# Substitutions in a nanobody designed against a DUF1830 protein

The target is a DUF1830 domain-containing protein from an unclassified Synechococcus, and its sequence here may represent a single domain. The site considered lies mostly on its strands, with a few loop residues, and mixes aromatic, aliphatic and polar side chains.

Target sequence: MIECLYSNNSDKMVILKCIGERHFYREKVVMAHELFWFEAPSNSRLEIWKMSSQGQMLEVRADVSDYALNAETTSVKVA

Starting binder, a 123-residue nanobody (VHH): QVQLVETGGGLVQPGGSLRLSCTASGFTVDDYFMNWVRQAPGKGLEWLSGISSGGGTIYYVDSVKGRFTISRDNAKNTLYLQMNSLQPDDTAVYFCARLDVDGDPWLVTEFYWGQGTQVTVSS

Computed backbone of the complex, before any changes:
Amino acid sequence: MIECLYSNNSDKMVILKCIGERHFYREKVVMAHELFWFEAPSNSRLEIWKMSSQGQMLEVRADVSDYALNAETTSVKVA
Amino acid sequence: QVQLVETGGGLVQPGGSLRLSCTASGFTVDDYFMNWVRQAPGKGLEWLSGISSGGGTIYYVDSVKGRFTISRDNAKNTLYLQMNSLQPDDTAVYFCARLDVDGDPWLVTEFYWGQGTQVTVSS
């Protein structure tokens, strides 16, 4: 398990979906301008979904390590 | 009642230093993951640094490593941020925040915020 931080710096809510080994699955709605601290298995994927006129749309596909507190990335644009 | 009060902000010239203080009441800072976060004008929140409960682990975002130092004084129930080599893009409101987790972070997690202190770096 690694510690991660996600910052929603947009004006719209997002839905985080974390997919890990051994059926690890978590979802979280992060409201506009909120921070979300979480723990996840280090090899997990993180999907960032937004609402569009066509429903929930995957916007970012990343690894949870991209948001780890030890990581240099301060932006999720890498995905 | 839980309260966080930031002080120590102000106007400083580029290259200067400031020490921010965050005095807590209603809880013990050593028991929580404590954080510094800033918000520049017209921008979102930027997490800067954190110190784990018990103080065993300290974290920094890469952009402030080597310039900023988080610390705390448990006797004064106070969190600090020493900021050196300040530049104009460090201009922001700086917040102290307590992380609250109850069981699974994906179910119950929130930050408790102070009111912030303004830091302005300008010649």
């Amino acid at each position: 398990m690694i510690e991660c931080l996600y910052s929603n710096n947009s004006d719209k809510m997002v839905i985080l979906k974390c997919i890990g080994e051994r059926h690890f699955y978590r979802e979280k709605v992060v409201m506009a301008h909120e921070l979300f601290w979480f723990e996840a298995p280090s090899n997990s994927r993180l999907e960032i979904w937004k609402m569009s006129s066509q429903g929930q749309m995957l916007e970012v596909r990343a690894d949870v390590s991209d948001y780890a507190l030890n990581a240099e990335t301060t932006s999720v644009k890498v995905a | 009642q839980v309260q966080l009060v930031e002080t120590g902000g102000g106007l400083v010239q580029p290259g200067g230093s400031l020490r921010l203080s965050c005095t807590a009441s209603g809880f013990t800072v050593d028991d929580y993951f404590m954080n510094w976060v800033r918000q520049a004008p017209g921008k979102g929140l930027e997490w800067l640094s954190g110190i784990s409960s018990g103080g065993g682990t300290i974290y920094y975002v890469d952009s402030v490593k080597g310039r900023f130092t988080i610390s705390r004084d448990n006797a004064k129930n106070t969190l600090y941020l020493q900021m050196n080599s300040l530049q104009p893009d460090d201009t922001a409101v700086y917040f102290c925040a307590r992380l609250d987790v109850d069981g699974d972070p994906w179910l119950v997690t929130e930050f408790y915020w102070g009111q912030g202190t303004q830091v302005t770096v300008s010649s």

Numbering runs sequentially along each chain and follows no antibody scheme. All structures and effects on binding are computed estimates, presumably reasonable but not measured.

Each variant is made from, and compared with, the best design so far, called the working design. Initially this is the starting nanobody, which cannot be placed on the target with confidence.

## V101T

Problem: Up, down, or flat: predicted binding after V101T in CDR3?

Solution: Down. Threonine keeps valine's branched shape but replaces a methyl group with a hydroxyl. The position may prefer a nonpolar side chain, although neither design has a dependable pose in which to check this.

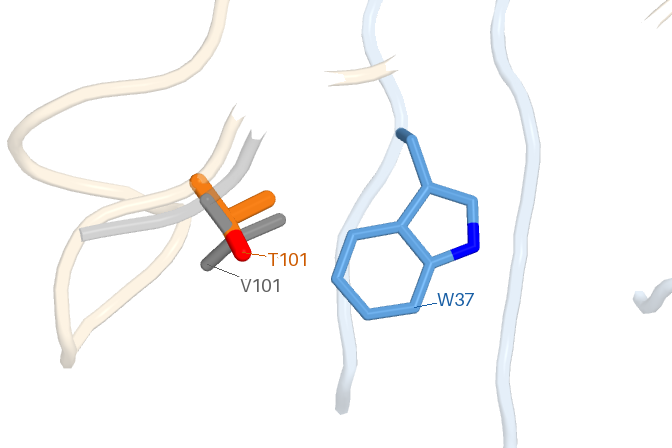
V101T is shown with target W37, with the old side chain gray, the new one orange and the target blue. Only one of the repeated predictions is pictured each time, with dashes for its possible hydrogen bonds; the text goes by what most predictions agree on, which may be fewer bonds.

## L99M

Problem: Sort L99M in CDR3 into one of three bins: stronger binder, weaker binder, or no change.

Solution: Weaker binder, by prediction. Methionine is still hydrophobic, but it is unbranched and more flexible than leucine. The binder's placement remains uncertain, so contacts cannot explain the decline.

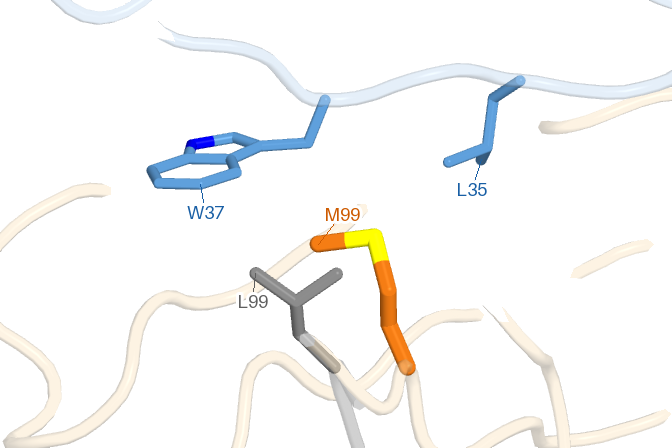
L99M is shown with target L35 and W37.

## L99I

Problem: Does L99I leave the target bound more firmly than the working design does?

Solution: No, less firmly, according to the prediction. Isoleucine simply moves leucine's branch closer to the backbone. This suggests that shape matters here as well as hydrophobicity, though there is no trustworthy pose to confirm it.

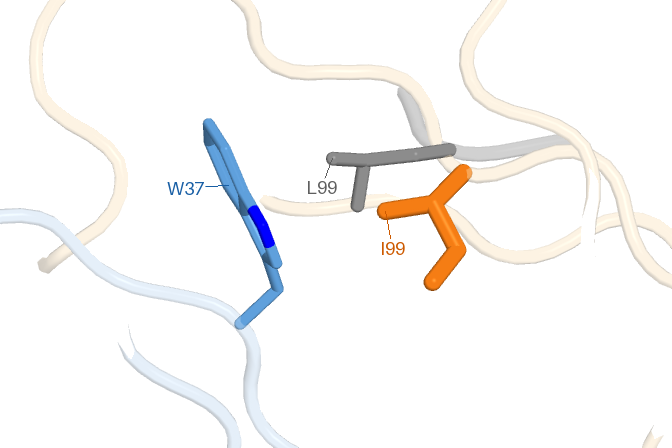
L99I is shown with target W37.

## W106E

Problem: For the W106E variant in CDR3, indicate the direction of any change in binding.

Solution: Downward: predicted binding deteriorates. A broad aromatic ring gives way to a smaller, negatively charged side chain. Lost nonpolar surface is a plausible cause, but neither complex is modelled reliably.

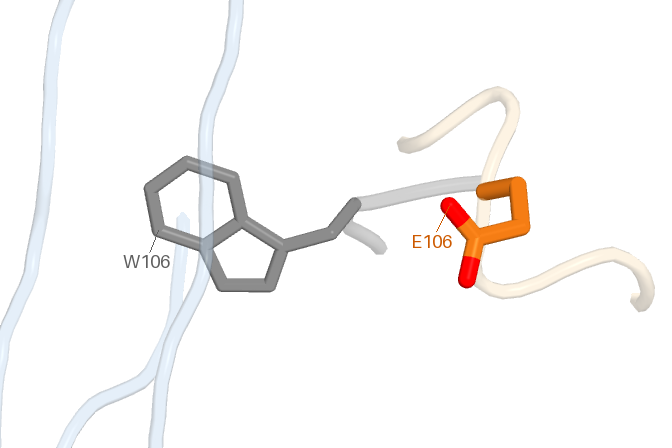
W106E is shown with the old binder laid onto the new pose and no target residue within drawing range.

## P105K

Problem: Up, down, or flat: predicted binding after P105K in CDR3?

Solution: Down. Compact, rigid proline becomes long, flexible, positively charged lysine. With the pose unresolved, the effects of size, charge and backbone freedom cannot be separated.

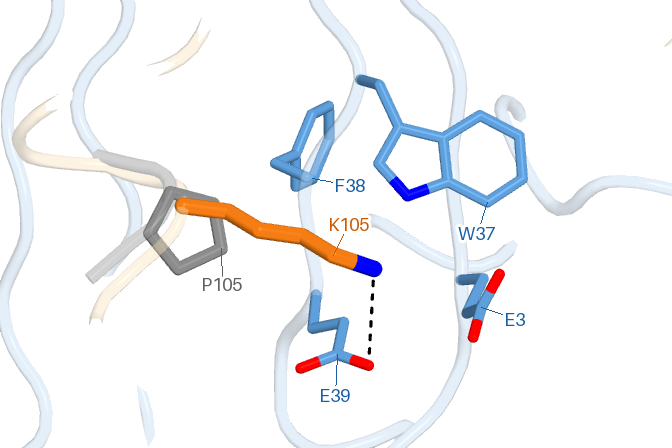
P105K is shown with target E3, W37, F38 and E39.

## P105F

Problem: Which bin fits P105F: stronger binder, weaker binder, or no change?

Solution: Weaker binder, as computed. Phenylalanine is uncharged yet also falls short of proline, hinting that bulk is the difficulty it shares with lysine. Again, no reliable contacts are available.

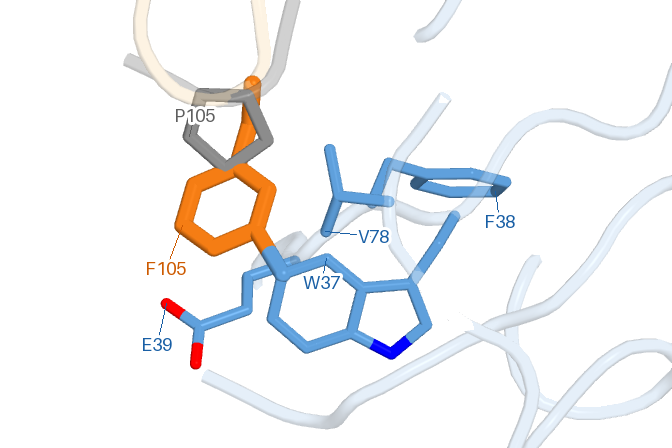
P105F is shown with target W37, F38, E39 and V78.

## L99G

Problem: Is the target held more firmly with L99G than with the working design?

Solution: No, it is predicted to be held less firmly. Glycine removes the side chain and loosens the CDR3 backbone. The pose stays uncertain, but together with methionine and isoleucine this points to a preference for leucine's particular size and shape.

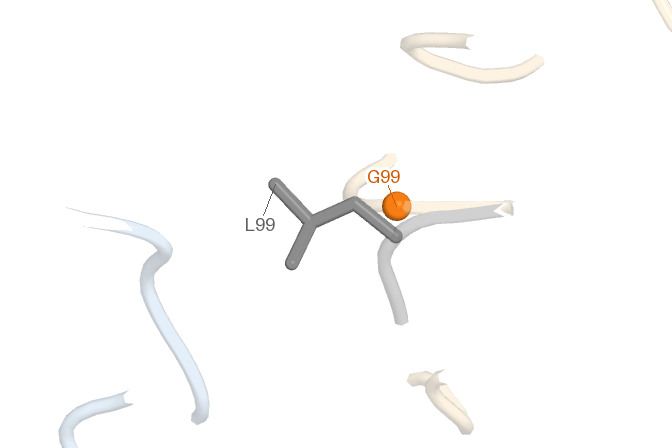
L99G is shown with the old binder laid onto the new pose and no target residue within drawing range.

## T109Q

Problem: For the T109Q variant in CDR3, indicate the direction of any change in binding.

Solution: Upward: predicted binding improves. The binder now takes a well-defined position, with its Q109 lying against target F36 and W37 and hydrogen bonding to the W37 backbone.

Glutamine reaches farther than threonine, which may let its amide meet the strand backbone while its methylene groups rest against the aromatic residues. Threonine's own contacts are unknown. This variant becomes the working design.

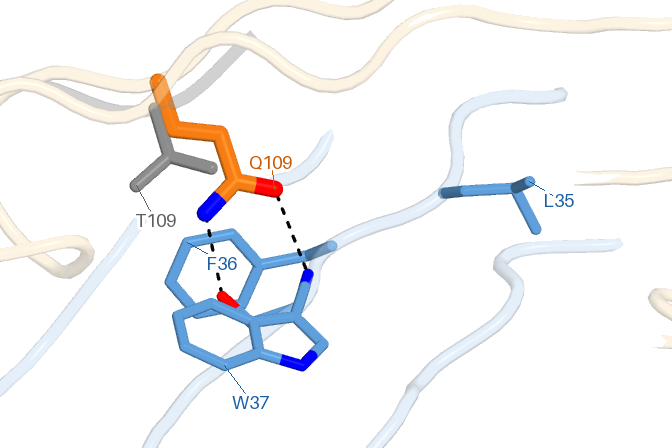
T109Q is shown with target L35, F36 and W37.

## F111W

Problem: Up, down, or flat: predicted binding after F111W in CDR3?

Solution: Up, by a large margin. Binder F111 rests on target L35. Tryptophan keeps that contact, extends to target L5 and forms a hydrogen bond to the L35 backbone. Elsewhere, binder I58 gains packing against target T74.

The larger ring probably covers the leucine patch better, and its NH offers a hydrogen bond donor that phenylalanine's ring lacks. The working design now carries T109Q+F111W.

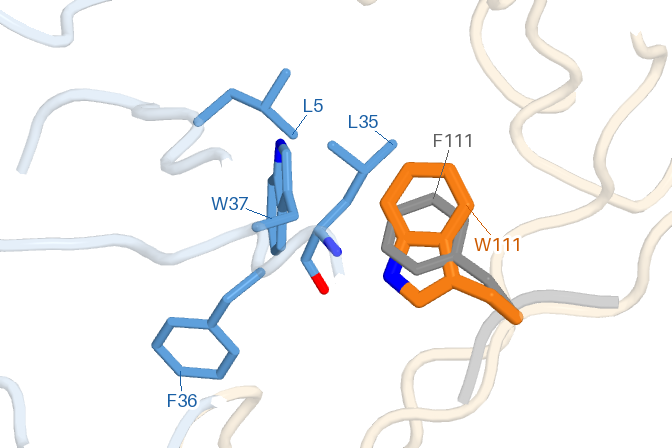
F111W is shown with target L5, L35, F36 and W37.

## W106F

Problem: Sort W106F into one of three bins: stronger binder, weaker binder, or no change.

Solution: No appreciable change is predicted. Binder W106 nestles among target C18, R26, E27, K28, F36 and F38 and hydrogen bonds to the E39 backbone. Phenylalanine gives up that bond and the E27 contact but retains the rest.

Given the decline with glutamate, aromatic packing seems more important here than the hydrogen bond. The working design keeps W106.

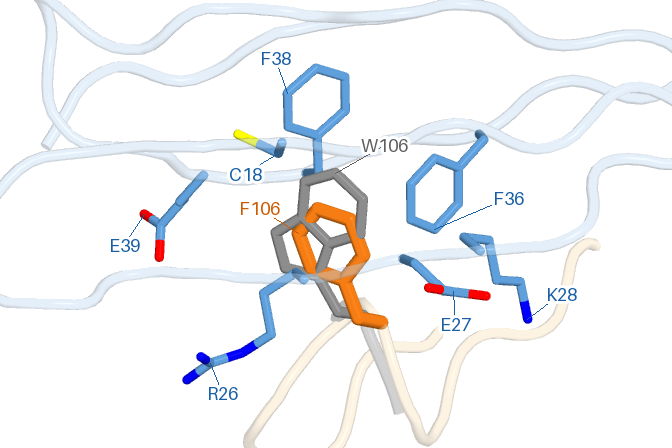
W106F is shown with target C18, R26, E27, K28, F36, F38 and E39.

## L99Q

Problem: Does L99Q leave the target bound more firmly than the working design does?

Solution: No, far less firmly in the prediction. Binder L99 sits against target W37, and with glutamine the binder can no longer be placed with confidence. A polar amide is probably a poor replacement for leucine's branched hydrocarbon against this ring, consistent with the narrow preference seen earlier. L99 stays.

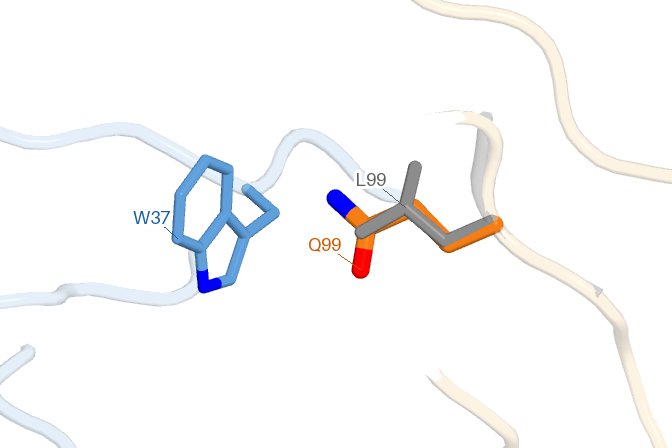
L99Q is shown with target W37.

## G56D

Problem: For the G56D variant in CDR2, indicate the direction of any change in binding.

Solution: No directional change is predicted. Binder G56 only grazes target T73 and T74, and aspartate just brushes T74. The position appears to lie at the rim of the interface, where a charge can remain in water. The substitution is not carried forward.

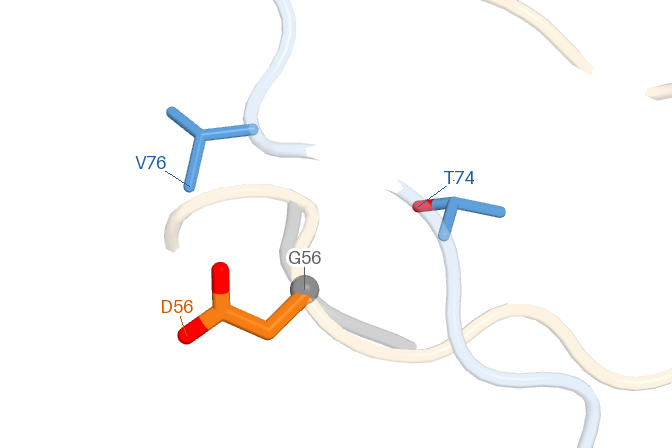
G56D is shown with target T74 and V76.

## G56Q

Problem: Up, down, or flat: predicted binding after G56Q?

Solution: Essentially flat. In place of glycine's glancing contacts, binder Q56 makes a backbone-to-backbone hydrogen bond with target T74. That bond does not use the new side chain, and it shows that an added contact need not improve a design. G56 stays.

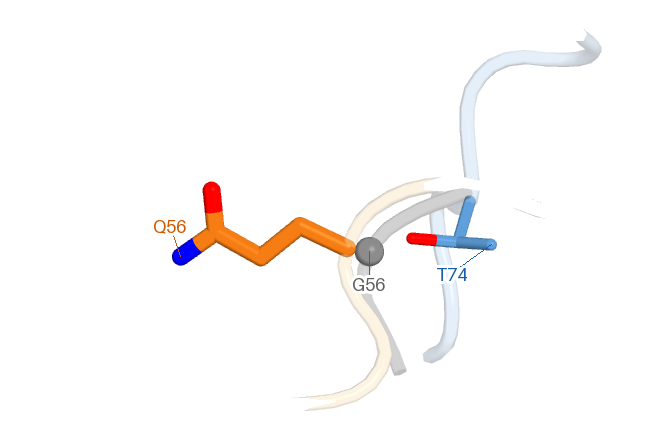
G56Q is shown with target T74.

## V101F

Problem: Which bin fits V101F: stronger binder, weaker binder, or no change?

Solution: No real change, as modelled. Valine and phenylalanine both lean on target W37, although the variant loses the packing of binder P105 against target F38. Considering threonine too, this position seems to tolerate extra size better than polarity. V101 is retained.

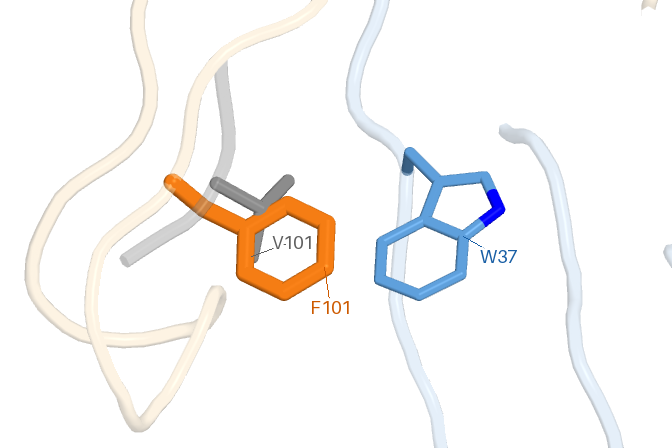
V101F is shown with target W37.

## P105M

Problem: Is the target held more firmly with P105M than with the working design?

Solution: No, it is expected to be held much less firmly. Binder P105 contacts target W37 and F38, and methionine touches E39 as well. Packing around target W37 also shifts, as binder V101 loses contact and binder Y59 gains it.

As with lysine and phenylalanine, a larger side chain may disturb the way CDR3 sits, even though it reaches more of the target. The variant is set aside.

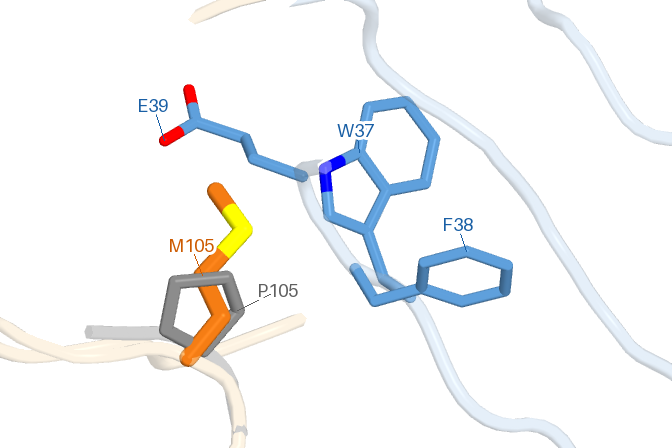
P105M is shown with target W37, F38 and E39.

## Y59R

Problem: For the Y59R variant in CDR2, indicate the direction of any change in binding.

Solution: Downward: computed binding deteriorates. Binder Y59 hydrogen bonds to target E3 and lies against L69 and A71. Arginine forms a salt bridge with E3, keeps that packing and adds target N70.

These contacts do not explain the decline. Possibly the rigid ring suits this surface better than a flexible, charged chain that is costly to remove from water. Y59 stays.

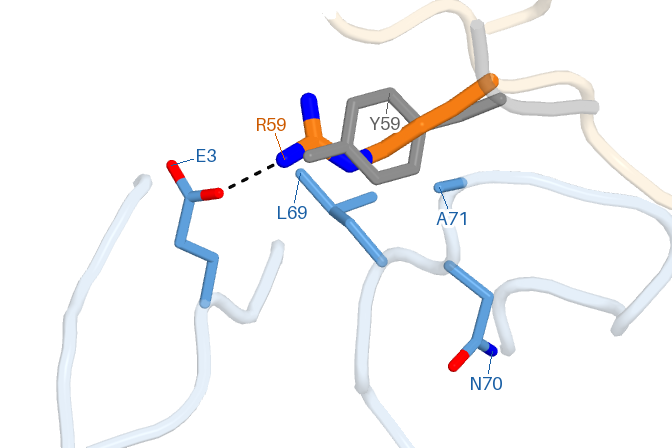
Y59R is shown with target E3, L69, N70 and A71.

## P105G

Problem: Up, down, or flat: predicted binding after P105G?

Solution: Up. Proline's packing against target W37 and F38 gives way to only faint contact with F36 and W37. The gains appear elsewhere: binder D104 forms a backbone-to-backbone hydrogen bond with target E39, and binder framework residue L45 meets target L35.

Glycine's small size and backbone freedom may let CDR3 settle against the strand, which fits the poorer results with all the larger replacements. P105G joins the working design.

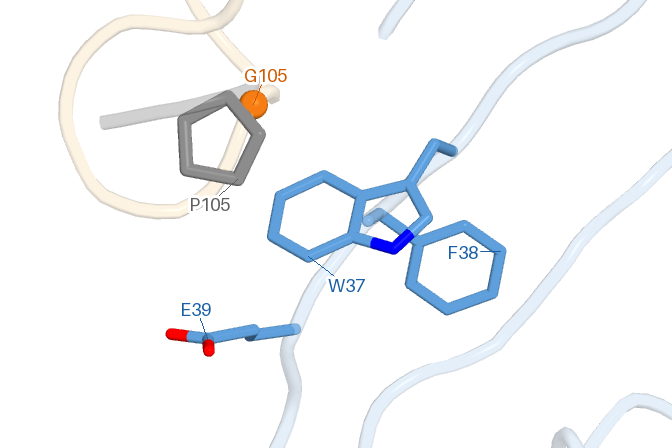
P105G is shown with target W37, F38 and E39.

## I58V

Problem: Sort I58V in CDR2 into one of three bins: stronger binder, weaker binder, or no change.

Solution: No meaningful change is predicted. Both residues make a backbone-to-backbone hydrogen bond with target E72, and valine also packs against it. Meanwhile, binder Y59 loses its packing with target N70, as does binder Q109 with target W37. The preserved backbone bond may be what matters most at this position. I58 is retained.

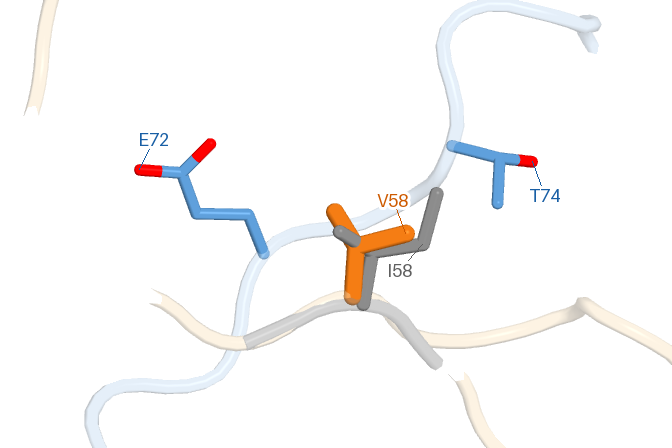
I58V is shown with target E72 and T74.

## T109Q+F111W+P105G

The best design of the series carries T109Q+F111W+P105G. It has a confidently modelled interface and is predicted to bind far better than the starting nanobody.

Final sequence: QVQLVETGGGLVQPGGSLRLSCTASGFTVDDYFMNWVRQAPGKGLEWLSGISSGGGTIYYVDSVKGRFTISRDNAKNTLYLQMNSLQPDDTAVYFCARLDVDGDGWLVQEWYWGQGTQVTVSS

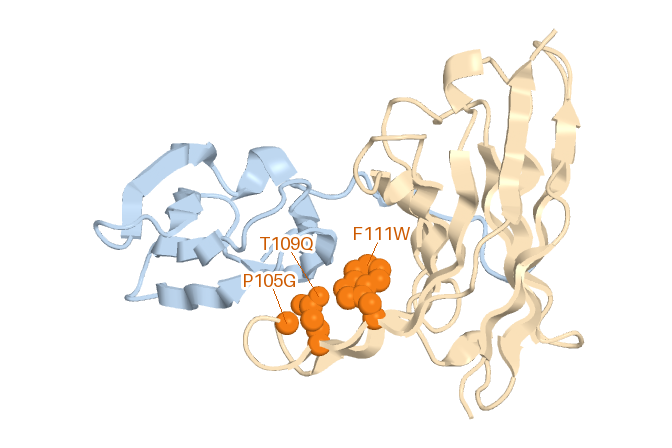
The whole final complex is shown with the target pale blue, the binder pale orange and the substitutions T109Q+F111W+P105G marked by orange spheres.

## What this target wants from a binder

The predictions favor a CDR3 that covers the nonpolar side chains of the target's L35 to E39 strand while hydrogen bonding to its backbone. Binder W111 does both at target L35, and binder Q109 does both at target W37. Binder position 106 favors an aromatic ring, either tryptophan or phenylalanine, for the patch around target C18, F36 and F38.

Against target W37, the preferred binder residues are leucine at 99 and a nonpolar side chain, valine or phenylalanine, at 101. Glycine is favored at 105, apparently helping its neighbor D104 pair with the backbone of target E39. D104 also forms a salt bridge with target R26.

Outside CDR3, tyrosine is preferred to arginine at binder position 59, while 56 and 58 tolerate the substitutions tried. Binder I58 and Y60 make backbone bonds with target E72 and N70, respectively. The binder's framework adds hydrophobic cover, with V37, L45 and W113 on target L35 and W47 on target L5 and L69, though no variant tests these positions.

The predictions argue against replacing binder L99, even with a close relative, and against polarity at 101, bulk at 105 or an acidic side chain at 106. They also caution against judging a substitution by added contacts alone, since a residue can touch more of this target and still lower the expected binding.